The target is a DUF2844 domain-containing protein from Burkholderia pyrrocinia.

Target sequence: MRISYLCRAAIIAVLAHASASHAHLGGNVSSVNTDQSVLRATRMTESAQRYTIHQMTLPRGTLVREYVSPAGVVFGVSWHGPVMPNLKQILGSYSTEAGNGAKAFREKYPGLGPVLVANSNLSMVTAGHMGGYVGHAFLRQSMPAGVTGRDIK

Starting minibinder sequence: MKKLTAAERKALLKTDEKILKYALKMLKEYAKKSKEEDSARLMFLKATAQWVKDQTKELAKDGDATSPEFKQVEKLIKQLEEFIKEFEKKQ

Backbone model:
Amino acid sequence: MRISYLCRAAIIAVLAHASASHAHLGGNVSSVNTDQSVLRATRMTESAQRYTIHQMTLPRGTLVREYVSPAGVVFGVSWHGPVMPNLKQILGSYSTEAGNGAKAFREKYPGLGPVLVANSNLSMVTAGHMGGYVGHAFLRQSMPAGVTGRDIK
Amino acid sequence: MKKLTAAERKALLKTDEKILKYALKMLKEYAKKSKEEDSARLMFLKATAQWVKDQTKELAKDGDATSPEFKQVEKLIKQLEEFIKEFEKKQ
């Protein structure tokens, strides 16, 4: 009559893993099973010596690349294409910091030209205009040894 | 496309001058003593040079390409492009 506690203790450990969502800057790629049918993106994976690239082609042709360290961290993202990608989504928790940096930049340098955010960890550049958007963002403190922002293209 | 007024063209060129001077100062500070640090800055410098160069081509079609403001922007673009080339050779 006093044996039921062993059956209930085994259930807890199975469901502790993070949800599967689209990879974003600073996220863990092991939880990324991007629903390509919902986003309508095609995805290709490319292995380099010091990181893995997950390239997604969005429905209107914009390419988004996500750079994943051996530790499984998305340390960099890049985009280029005819439509600006959803930066709030691909920057994840860094989107507020990036937006504040871009606002501060525009207050000093008004206009439609390139933007630089150069914080201690987060770096971001946005450039281009309708039909030709390009940019990247990366986390200096999450980059693998020997990798620089030059690799994020 | 609506033609820009002379005042609007002058304001754009003054903004271009301001950002080009910022870019040159940034690159000079990194070219002498900097480590390989900041490829985000290099991407920004290259994008800025190209964007202003494209804009000044359009302004030349709409207005007088001989104004002092236009010539100053052309000078700064050439300086920035030369510095970028030298910086890339050291990489």
């Amino acid at each position: 009559m006093r044996i039921s506690y062993l059956c209930r203790a085994a259930i807890i450990a199975v469901l502790a893993h993070a949800s599967a969502s689209h990879a974003h800057l600073g996220g863990n790629v092991s939880s990324v099973n991007t629903d390509q049918s919902v986003l309508r993106a095609t995805r290709m994976t490319e292995s380099a010596q010091r990181y893995t690239i997950h390239q997604m082609t969005l429905p209107r042709g914009t390419l988004v690349r996500e750079y994943v360290s051996p530790a499984g961290v998305v340390f960099g993202v890049s985009w280029h294409g005819p439509v600006m990608p959803n930066l709030k989504q691909i920057l994840g928790s860094y989107s507020t910091e990036a937006g504040n940096g871009a606002k501060a930049f525009r207050e000093k340098y008004p206009g439609l030209g390139p933007v630089l955010v150069a914080n201690s960890n987060l770096s971001m550049v946005t450039a281009g205009h309708m039909g030709g958007y390009v940019g990247h963002a990366f986390l200096r403190q999450s980059m693998p040894a020997g990798v620089t922002g030059r690799d994020i293209k | 496309m609506k033609k820009l007024t002379a005042a609007e063209r002058k304001a754009l060129l003054k903004t271009d001058e301001k950002i080009l001077k910022y870019a040159l100062k940034m690159l000079k500070e990194y070219a002498k003593k900097s480590k390989e640090e900041d490829s985000a800055r290099l991407m920004f410098l290259k994008a800025t040079a190209q964007w202003v160069k494209d804009q000044t081509k359009e302004l030349a079609k709409d207005g007088d390409a001989t104004s002092p403001e236009f010539k100053q922007v052309e000078k700064l673009i050439k300086q920035l492009e030369e510095f970028i080339k030298e910086f890339e050779k050291k990489q």

All structures and binding effects described here were computed, and none was measured.

## Trial 1: Ala40 and Phe87

The first trial put isoleucine in place of the binder's Ala40 and tyrosine in place of Phe87, and the prediction was a better binder. Ala40, in the second helix, had touched only the target's Phe138. Isoleucine kept that contact and also reached Leu116, Ser123, Met124 and Val125, although the binder's Met43 lost Val125.

Position 87 made no steady contact with either side chain, so fuller coverage of these largely hydrophobic strands is the likelier explanation, though neither substitution was tested alone. Both were carried forward.

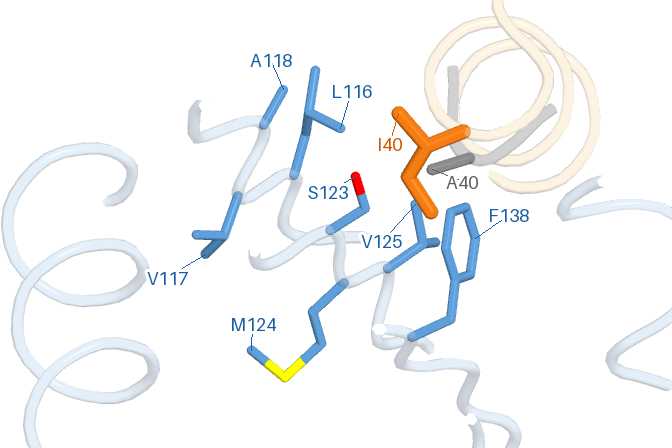
Isoleucine (orange) in place of Ala40 (gray), with target residues in blue, including Leu116, Val125 and Phe138. In every panel, a dashed line is a polar contact in that particular model; a bond that most other predictions lack is treated as absent in the text.

## Trial 2: Glu37 and Asp38

With glycine in place of Glu37 and alanine in place of Asp38, the predicted effect on binding was strongly detrimental. Neither loop residue had held a steady contact in the best design so far. The binder shifted on the target, Gly37 grazed the target's Tyr109, and the binder's Trp51 lost the target's His129. Removing the charges and adding a flexible glycine may have unsettled the loop leading into the second helix. The pair was dropped.

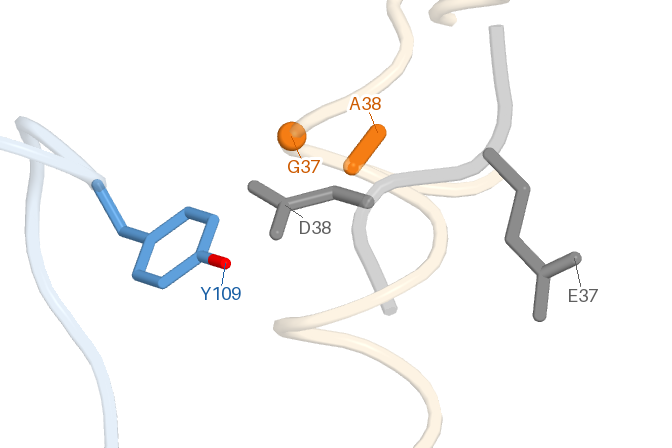
Glycine and alanine in place of Glu37 and Asp38 near the target's Tyr109, with the old binder laid onto the new pose.

## Trial 3: Tyr22 and Asp54

Here's what glutamine in place of Tyr22 and serine in place of Asp54 did: they left predicted affinity about the same. Tyr22, in the first helix, had rested against the target's Tyr109, which glutamine only brushed. The binder's Lys18 and Ile19 lost Tyr109 too, and Lys18 lost its hydrogen bond to the target's Lys108 backbone. Position 54 traded a faint touch on Met130 for one on His129.

These first-helix contacts could apparently loosen at little cost. Neither substitution was kept.

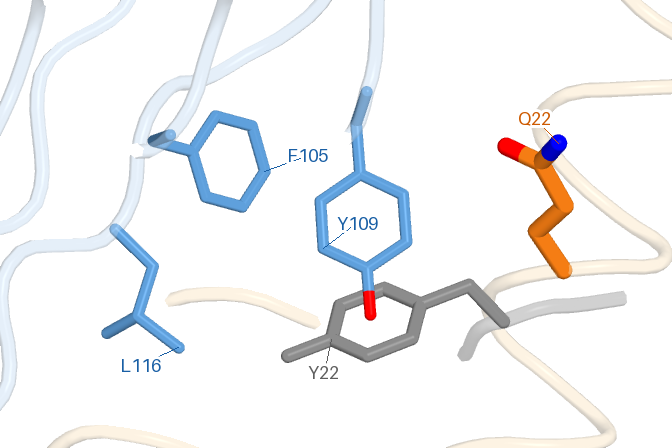
Glutamine in place of Tyr22, beside the target's Phe105, Tyr109 and Leu116.

## Trial 4: Glu37 and Arg41

The variant with glutamine in place of Glu37 and phenylalanine in place of Arg41 was predicted to bind about equally well. Position 37 still had no steady contact, and phenylalanine lost arginine's light touch on the target's Leu116 and Ala118. The binder's Trp51 gained contact with Gly128 and a backbone hydrogen bond to His129, while Lys18 and Ile19 lost their hold around the target's Tyr109. Gains and losses may have cancelled, and the design stayed as it was.

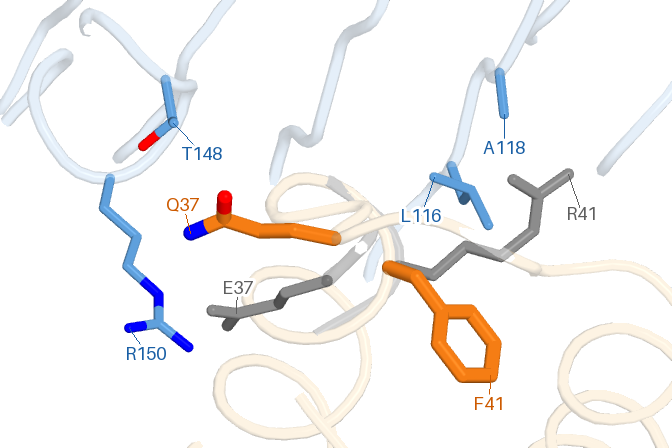
Glutamine and phenylalanine in place of Glu37 and Arg41, with the target's Leu116, Ala118, Thr148 and Arg150.

## Trial 5: Gln55 and Glu88

Carrying tyrosine in place of Gln55 and isoleucine in place of Glu88, the binder was expected to attach less firmly. Neither original residue had a steady target contact, and the only new one was Tyr55 grazing the target's Ser4. The binder's Lys18 let go of Lys108 and Tyr109, but that had also happened in neutral trials, so the contacts don't explain the decline. The variant was set aside.

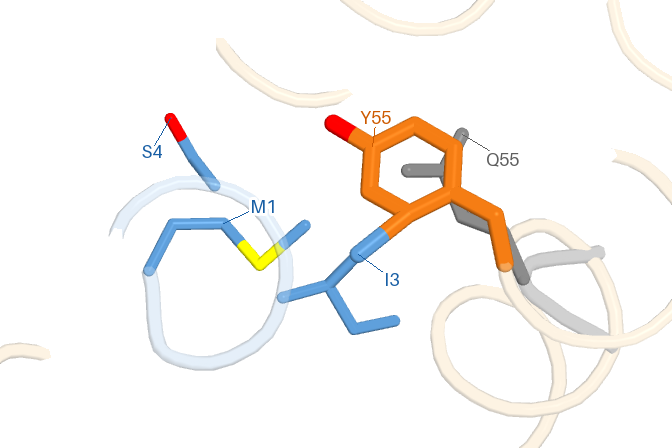
Tyrosine in place of Gln55 near the target's Met1, Ile3 and Ser4, with the old binder laid onto the new pose.

## Trial 6: Ile40 and Leu42

Next came valine in place of Ile40 and tyrosine in place of Leu42, giving a much worse binder by prediction. The pose shifted, and Val40 lay against the target's Tyr109, away from the strands that isoleucine had covered. Among other losses was the hydrogen bond from the binder's Ser39 to the target's Gly149 backbone.

Position 42 had no steady contact before or after. The shorter valine may have anchored the helix less well, or tyrosine may have disturbed the binder itself. Both were dropped.

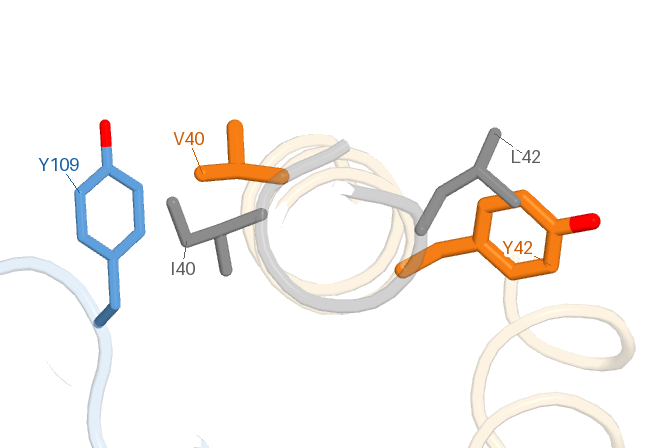
Valine and tyrosine in place of Ile40 and Leu42, with the target's Tyr109 and the old binder laid onto the new pose.

## Trial 7: Ile19 and Leu42

Valine in place of Ile19, together with asparagine in place of Leu42, was predicted to be detrimental to binding. Ile19 had leaned on the target's Phe105 and Tyr109, but the smaller valine held neither, and the binder's Lys18 lost its contacts too. Asn42 made no steady target contact. Both trials replacing Leu42 had fared worse, hinting at a role within the binder, although each included another substitution. Neither change was kept.

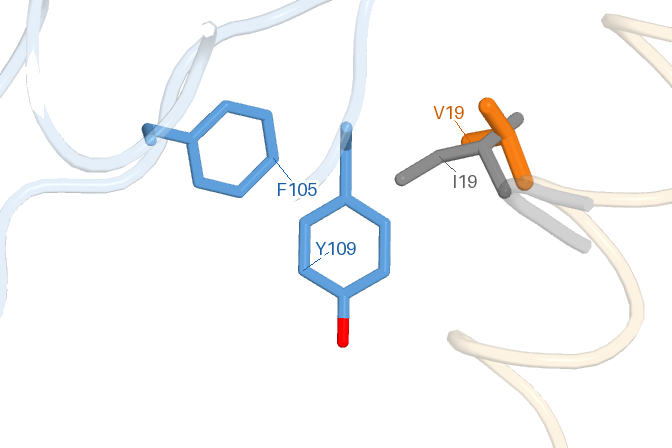
Valine in place of Ile19, with the target's Phe105 and Tyr109.

## Trial 8: Tyr22 and Glu37

Phenylalanine in place of Tyr22 and glutamine in place of Glu37 kept predicted affinity roughly unchanged. Phenylalanine sat against the target's Tyr109 as tyrosine had, suggesting that the hydroxyl was dispensable. Gln37 again found no steady partner, and the binder's Trp51 lost His129 with no evident penalty. The best design so far stood.

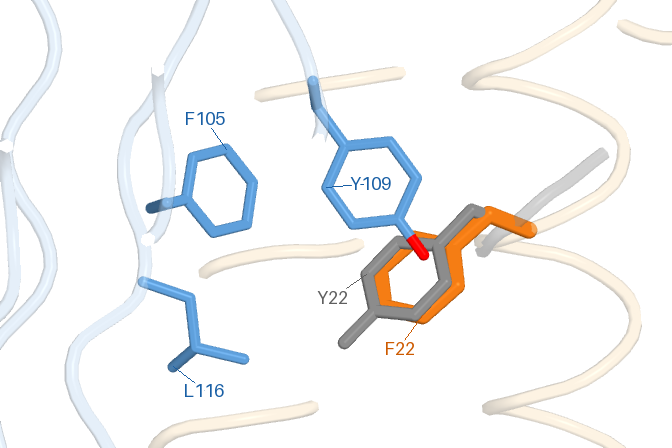
Phenylalanine in place of Tyr22, beside the target's Phe105, Tyr109 and Leu116.

## Trial 9: Phe44 and Ala47

The variant with leucine in place of Phe44 and isoleucine in place of Ala47 was predicted to bind far worse. It could not be placed reliably on the target, so its contacts are unknown. Phe44 had spanned the target's Phe105, Pro114, Val115 and Leu116, with Ala47 alongside on Pro114. Losing the broad ring could have hollowed out the interface, and isoleucine, which branches close to the backbone, may have fitted poorly. The pair was discarded.

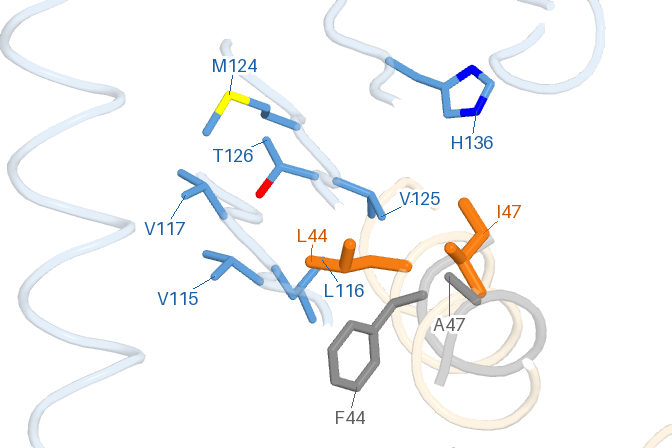
Leucine and isoleucine in place of Phe44 and Ala47, laid onto the earlier pose near the target's Val115, Leu116, Val125 and His136.

## Trial 10: Ile40 and Gln91

With alanine in place of Ile40 and methionine in place of Gln91, the binder was expected to hold on less firmly. Position 40 fell back to touching only the target's Phe138, and Trp51 lost His129. Met91 settled against the target's Arg150, which glutamine had merely brushed, and the binder's Asp38 formed a salt bridge with Arg140. These gains evidently fell short, supporting the idea that Ile40's reach mattered. Neither substitution was kept.

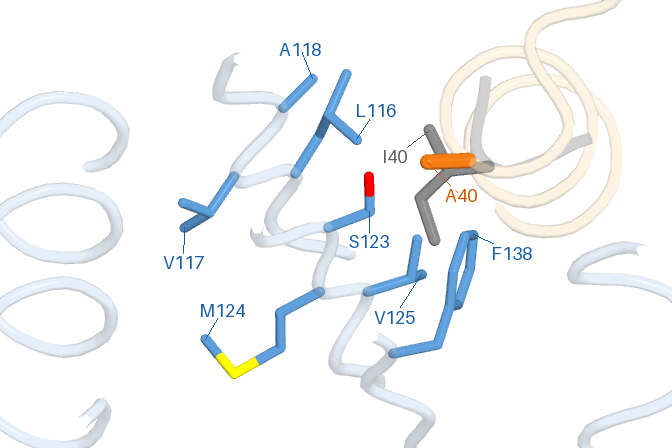
Alanine in place of Ile40, with target residues including Leu116, Val125 and Phe138.

## Trial 11: Tyr22 and Glu88

This trial paired phenylalanine in place of Tyr22 with proline in place of Glu88, and the prediction was a worse binder. Phe22 retained the target's Tyr109, and position 88 still had no steady contact. Since Phe22 had been tolerated in trial 8, suspicion falls on position 88, also changed in the weaker trial 5 variant. Glutamate may support the third helix, which proline would tend to disrupt. The pair was dropped.

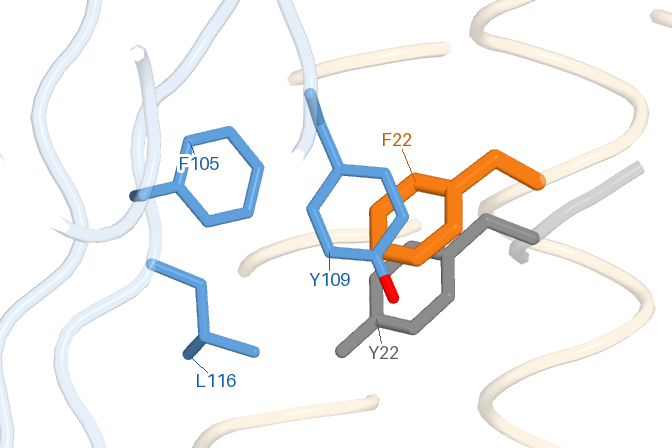
Phenylalanine in place of Tyr22, shown with the target's Phe105, Tyr109 and Leu116.

## Trial 12: Asp54 and Gln91

For predicted binding, glutamine in place of Asp54 and aspartate in place of Gln91 were neutral. Gln54 only skimmed the target's Met130, as aspartate had. Asp91 turned a faint contact with the target's Arg150 into a salt bridge, while Trp51 lost His129. A charge pair at a chain's end may add little because water competes for both partners. The design was left unchanged.

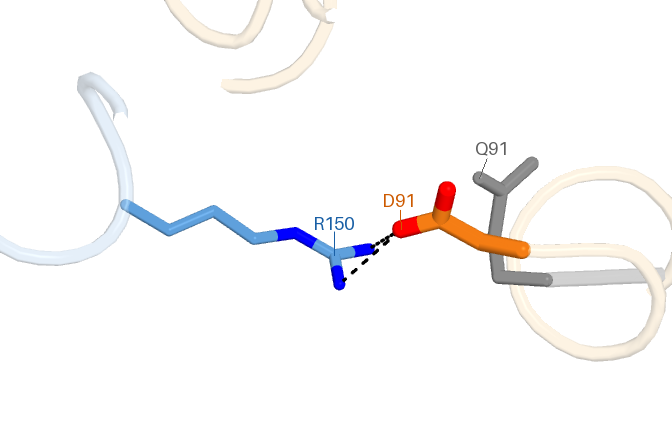
Aspartate in place of Gln91, beside the target's Arg150.

## Trial 13: Ala47 and Trp51

Here's what proline in place of Ala47 and methionine in place of Trp51 did: they sharply lowered predicted affinity. No dependable pose emerged. Trp51 had covered the target's Leu112, Gly113, Pro114 and His129, and Ala47 had touched Pro114. Methionine lacks tryptophan's wide, flat surface, and proline can kink a helix, so either could have been responsible. Both were discarded.

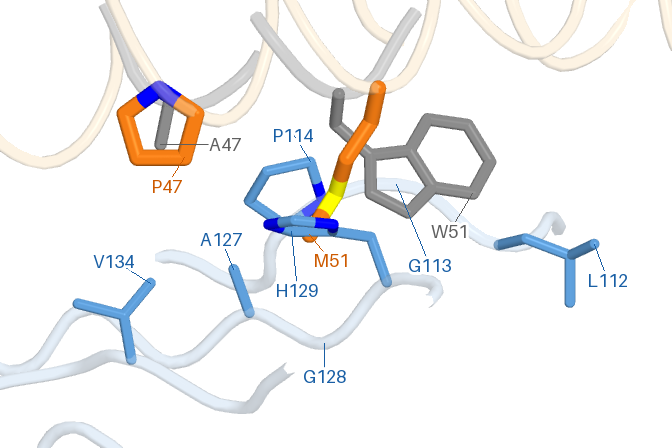
Methionine and proline in place of Trp51 and Ala47, with target residues including Leu112, Gly113, Pro114 and His129.

## Trial 14: Met43 and Ala47

The variant with isoleucine in place of Met43 and leucine in place of Ala47 was predicted to bind better. Ile43 kept methionine's contact with the target's His136 and added Val125. Leu47 kept Pro114 and reached Val134, and the binder's Phe44 gained Val125 too. Together they appear to have packed the second helix more snugly against the target's hydrophobic strands. This became the best design so far.

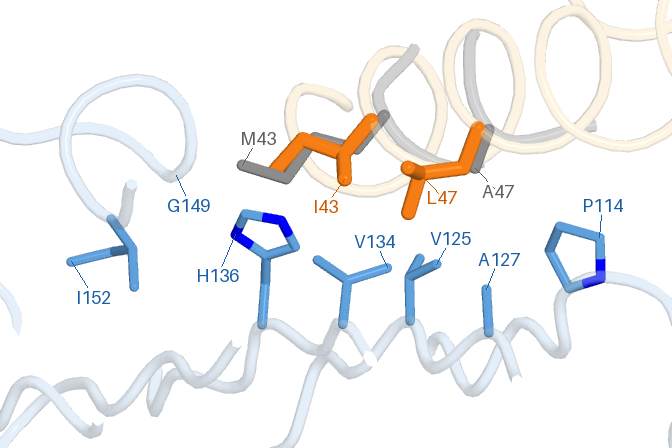
Isoleucine and leucine in place of Met43 and Ala47, with target residues including Pro114, Val125, Val134 and His136.

## Trial 15: Arg41 and Leu47

Carrying tryptophan in place of Arg41 and phenylalanine in place of Leu47, the binder was expected to attach much less firmly. Trp41 removed a positive charge near the target's Arg140 and lay against Leu116 and Ala118. Phe47 kept Val134 and gained Val125 and His136, but left Pro114. The target's Gly149 now touched the binder's Ile43 instead of Ser39.

These mostly attractive contacts don't explain so large a decline, though the bulky rings may have strained the fit. Neither was kept.

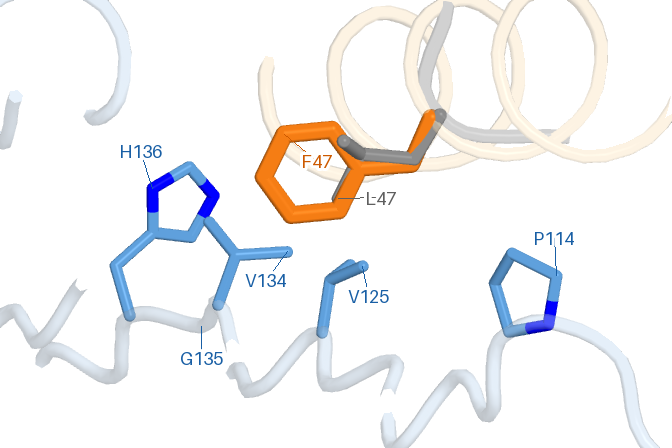
Phenylalanine in place of Leu47, with the target's Pro114, Val125, Val134, Gly135 and His136.

## Trial 16: Val52 and Asp54

Then came phenylalanine in place of Val52 and leucine in place of Asp54, and the prediction was a better binder. Neither old residue had a steady contact in the best design so far. Phe52 reached the target's Gly113, whose lack of a side chain leaves backbone open to a ring, and Leu54 met Met130. Serine and glutamine at 54 had made only glancing contacts, so a nonpolar partner may suit this methionine better. Both substitutions were carried forward, with their separate contributions unknown.

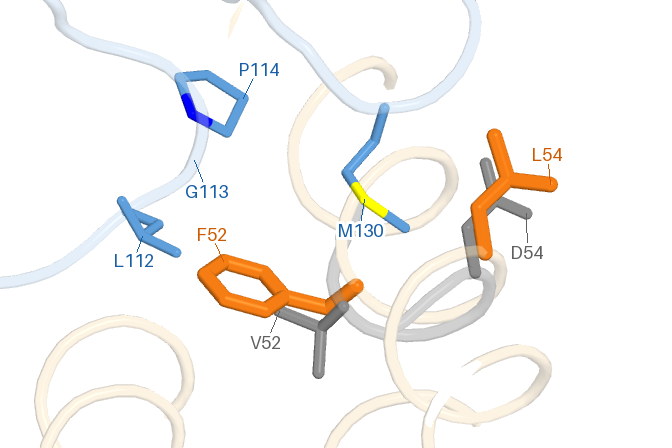
Leucine and phenylalanine in place of Asp54 and Val52, with the target's Leu112, Gly113, Pro114 and Met130.

## Trial 17: Phe44 and Leu54

Methionine in place of Phe44, with tryptophan in place of Leu54, was predicted to be highly detrimental to binding. The variant had no trustworthy pose. Phe44 had bridged the target's Phe105, Pro114, Val115, Leu116 and Val125, while Leu54 had rested on Met130. The echo of trial 9 suggests that position 44 needs its ring, though tryptophan may also have been too large at 54. The pair was dropped.

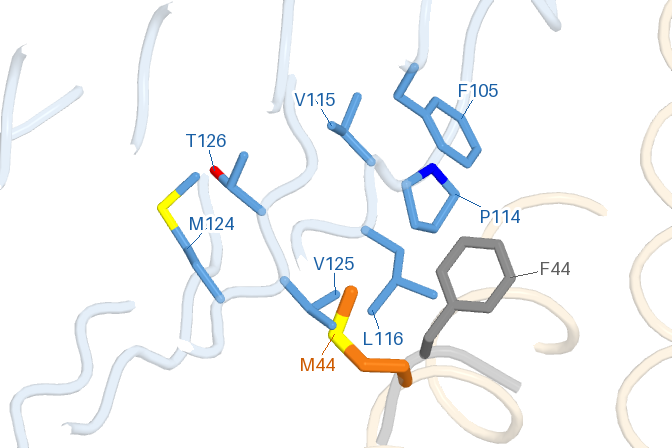
Methionine in place of Phe44, laid onto the earlier pose among target residues including Phe105, Pro114, Leu116 and Val125.

## What this target wants from a binder

The best design overall came from trial 16 and carried Ile40, Ile43, Leu47, Phe52, Leu54 and Tyr87. It had a confidently modelled interface and was predicted to bind far better than the starting design.

Final sequence: MKKLTAAERKALLKTDEKILKYALKMLKEYAKKSKEEDSIRLIFLKLTAQWFKLQTKELAKDGDATSPEFKQVEKLIKQLEEFIKEYEKKQ

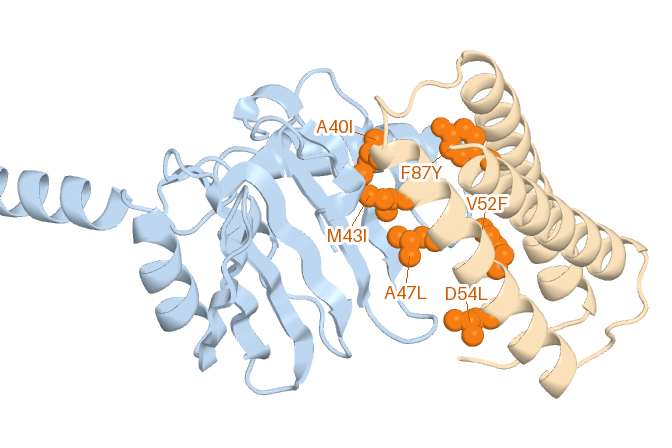
The final complex, with the target in pale blue, the binder in pale orange and side chains that differ from the start as orange spheres.

The predictions favor a continuous hydrophobic face on the binder's second helix. That means isoleucine at 40 against the target's Leu116, Val125 and Phe138, isoleucine at 43 against Val125 and His136, and leucine at 47 against Pro114 and Val134. Phe44 and Trp51 supply broad rings around the target's Pro114, and Phe52 and Leu54 extend the face to Gly113 and Met130. At the edges, Ser39 hydrogen bonds to the target's Gly149 backbone, while the first helix meets Tyr109 and tolerated different side chains at 22.

Because substitutions came in pairs, the warnings are inferences. The predictions argue against shrinking Ile40, removing the rings at 44 and 51, and putting proline in the helices or isoleucine or phenylalanine at 47. They also suggest leaving Leu42, Glu88 and the loop at 37 and 38 largely alone. Well-fitted nonpolar packing was favored, while extra bulk or an added salt bridge did not reliably help.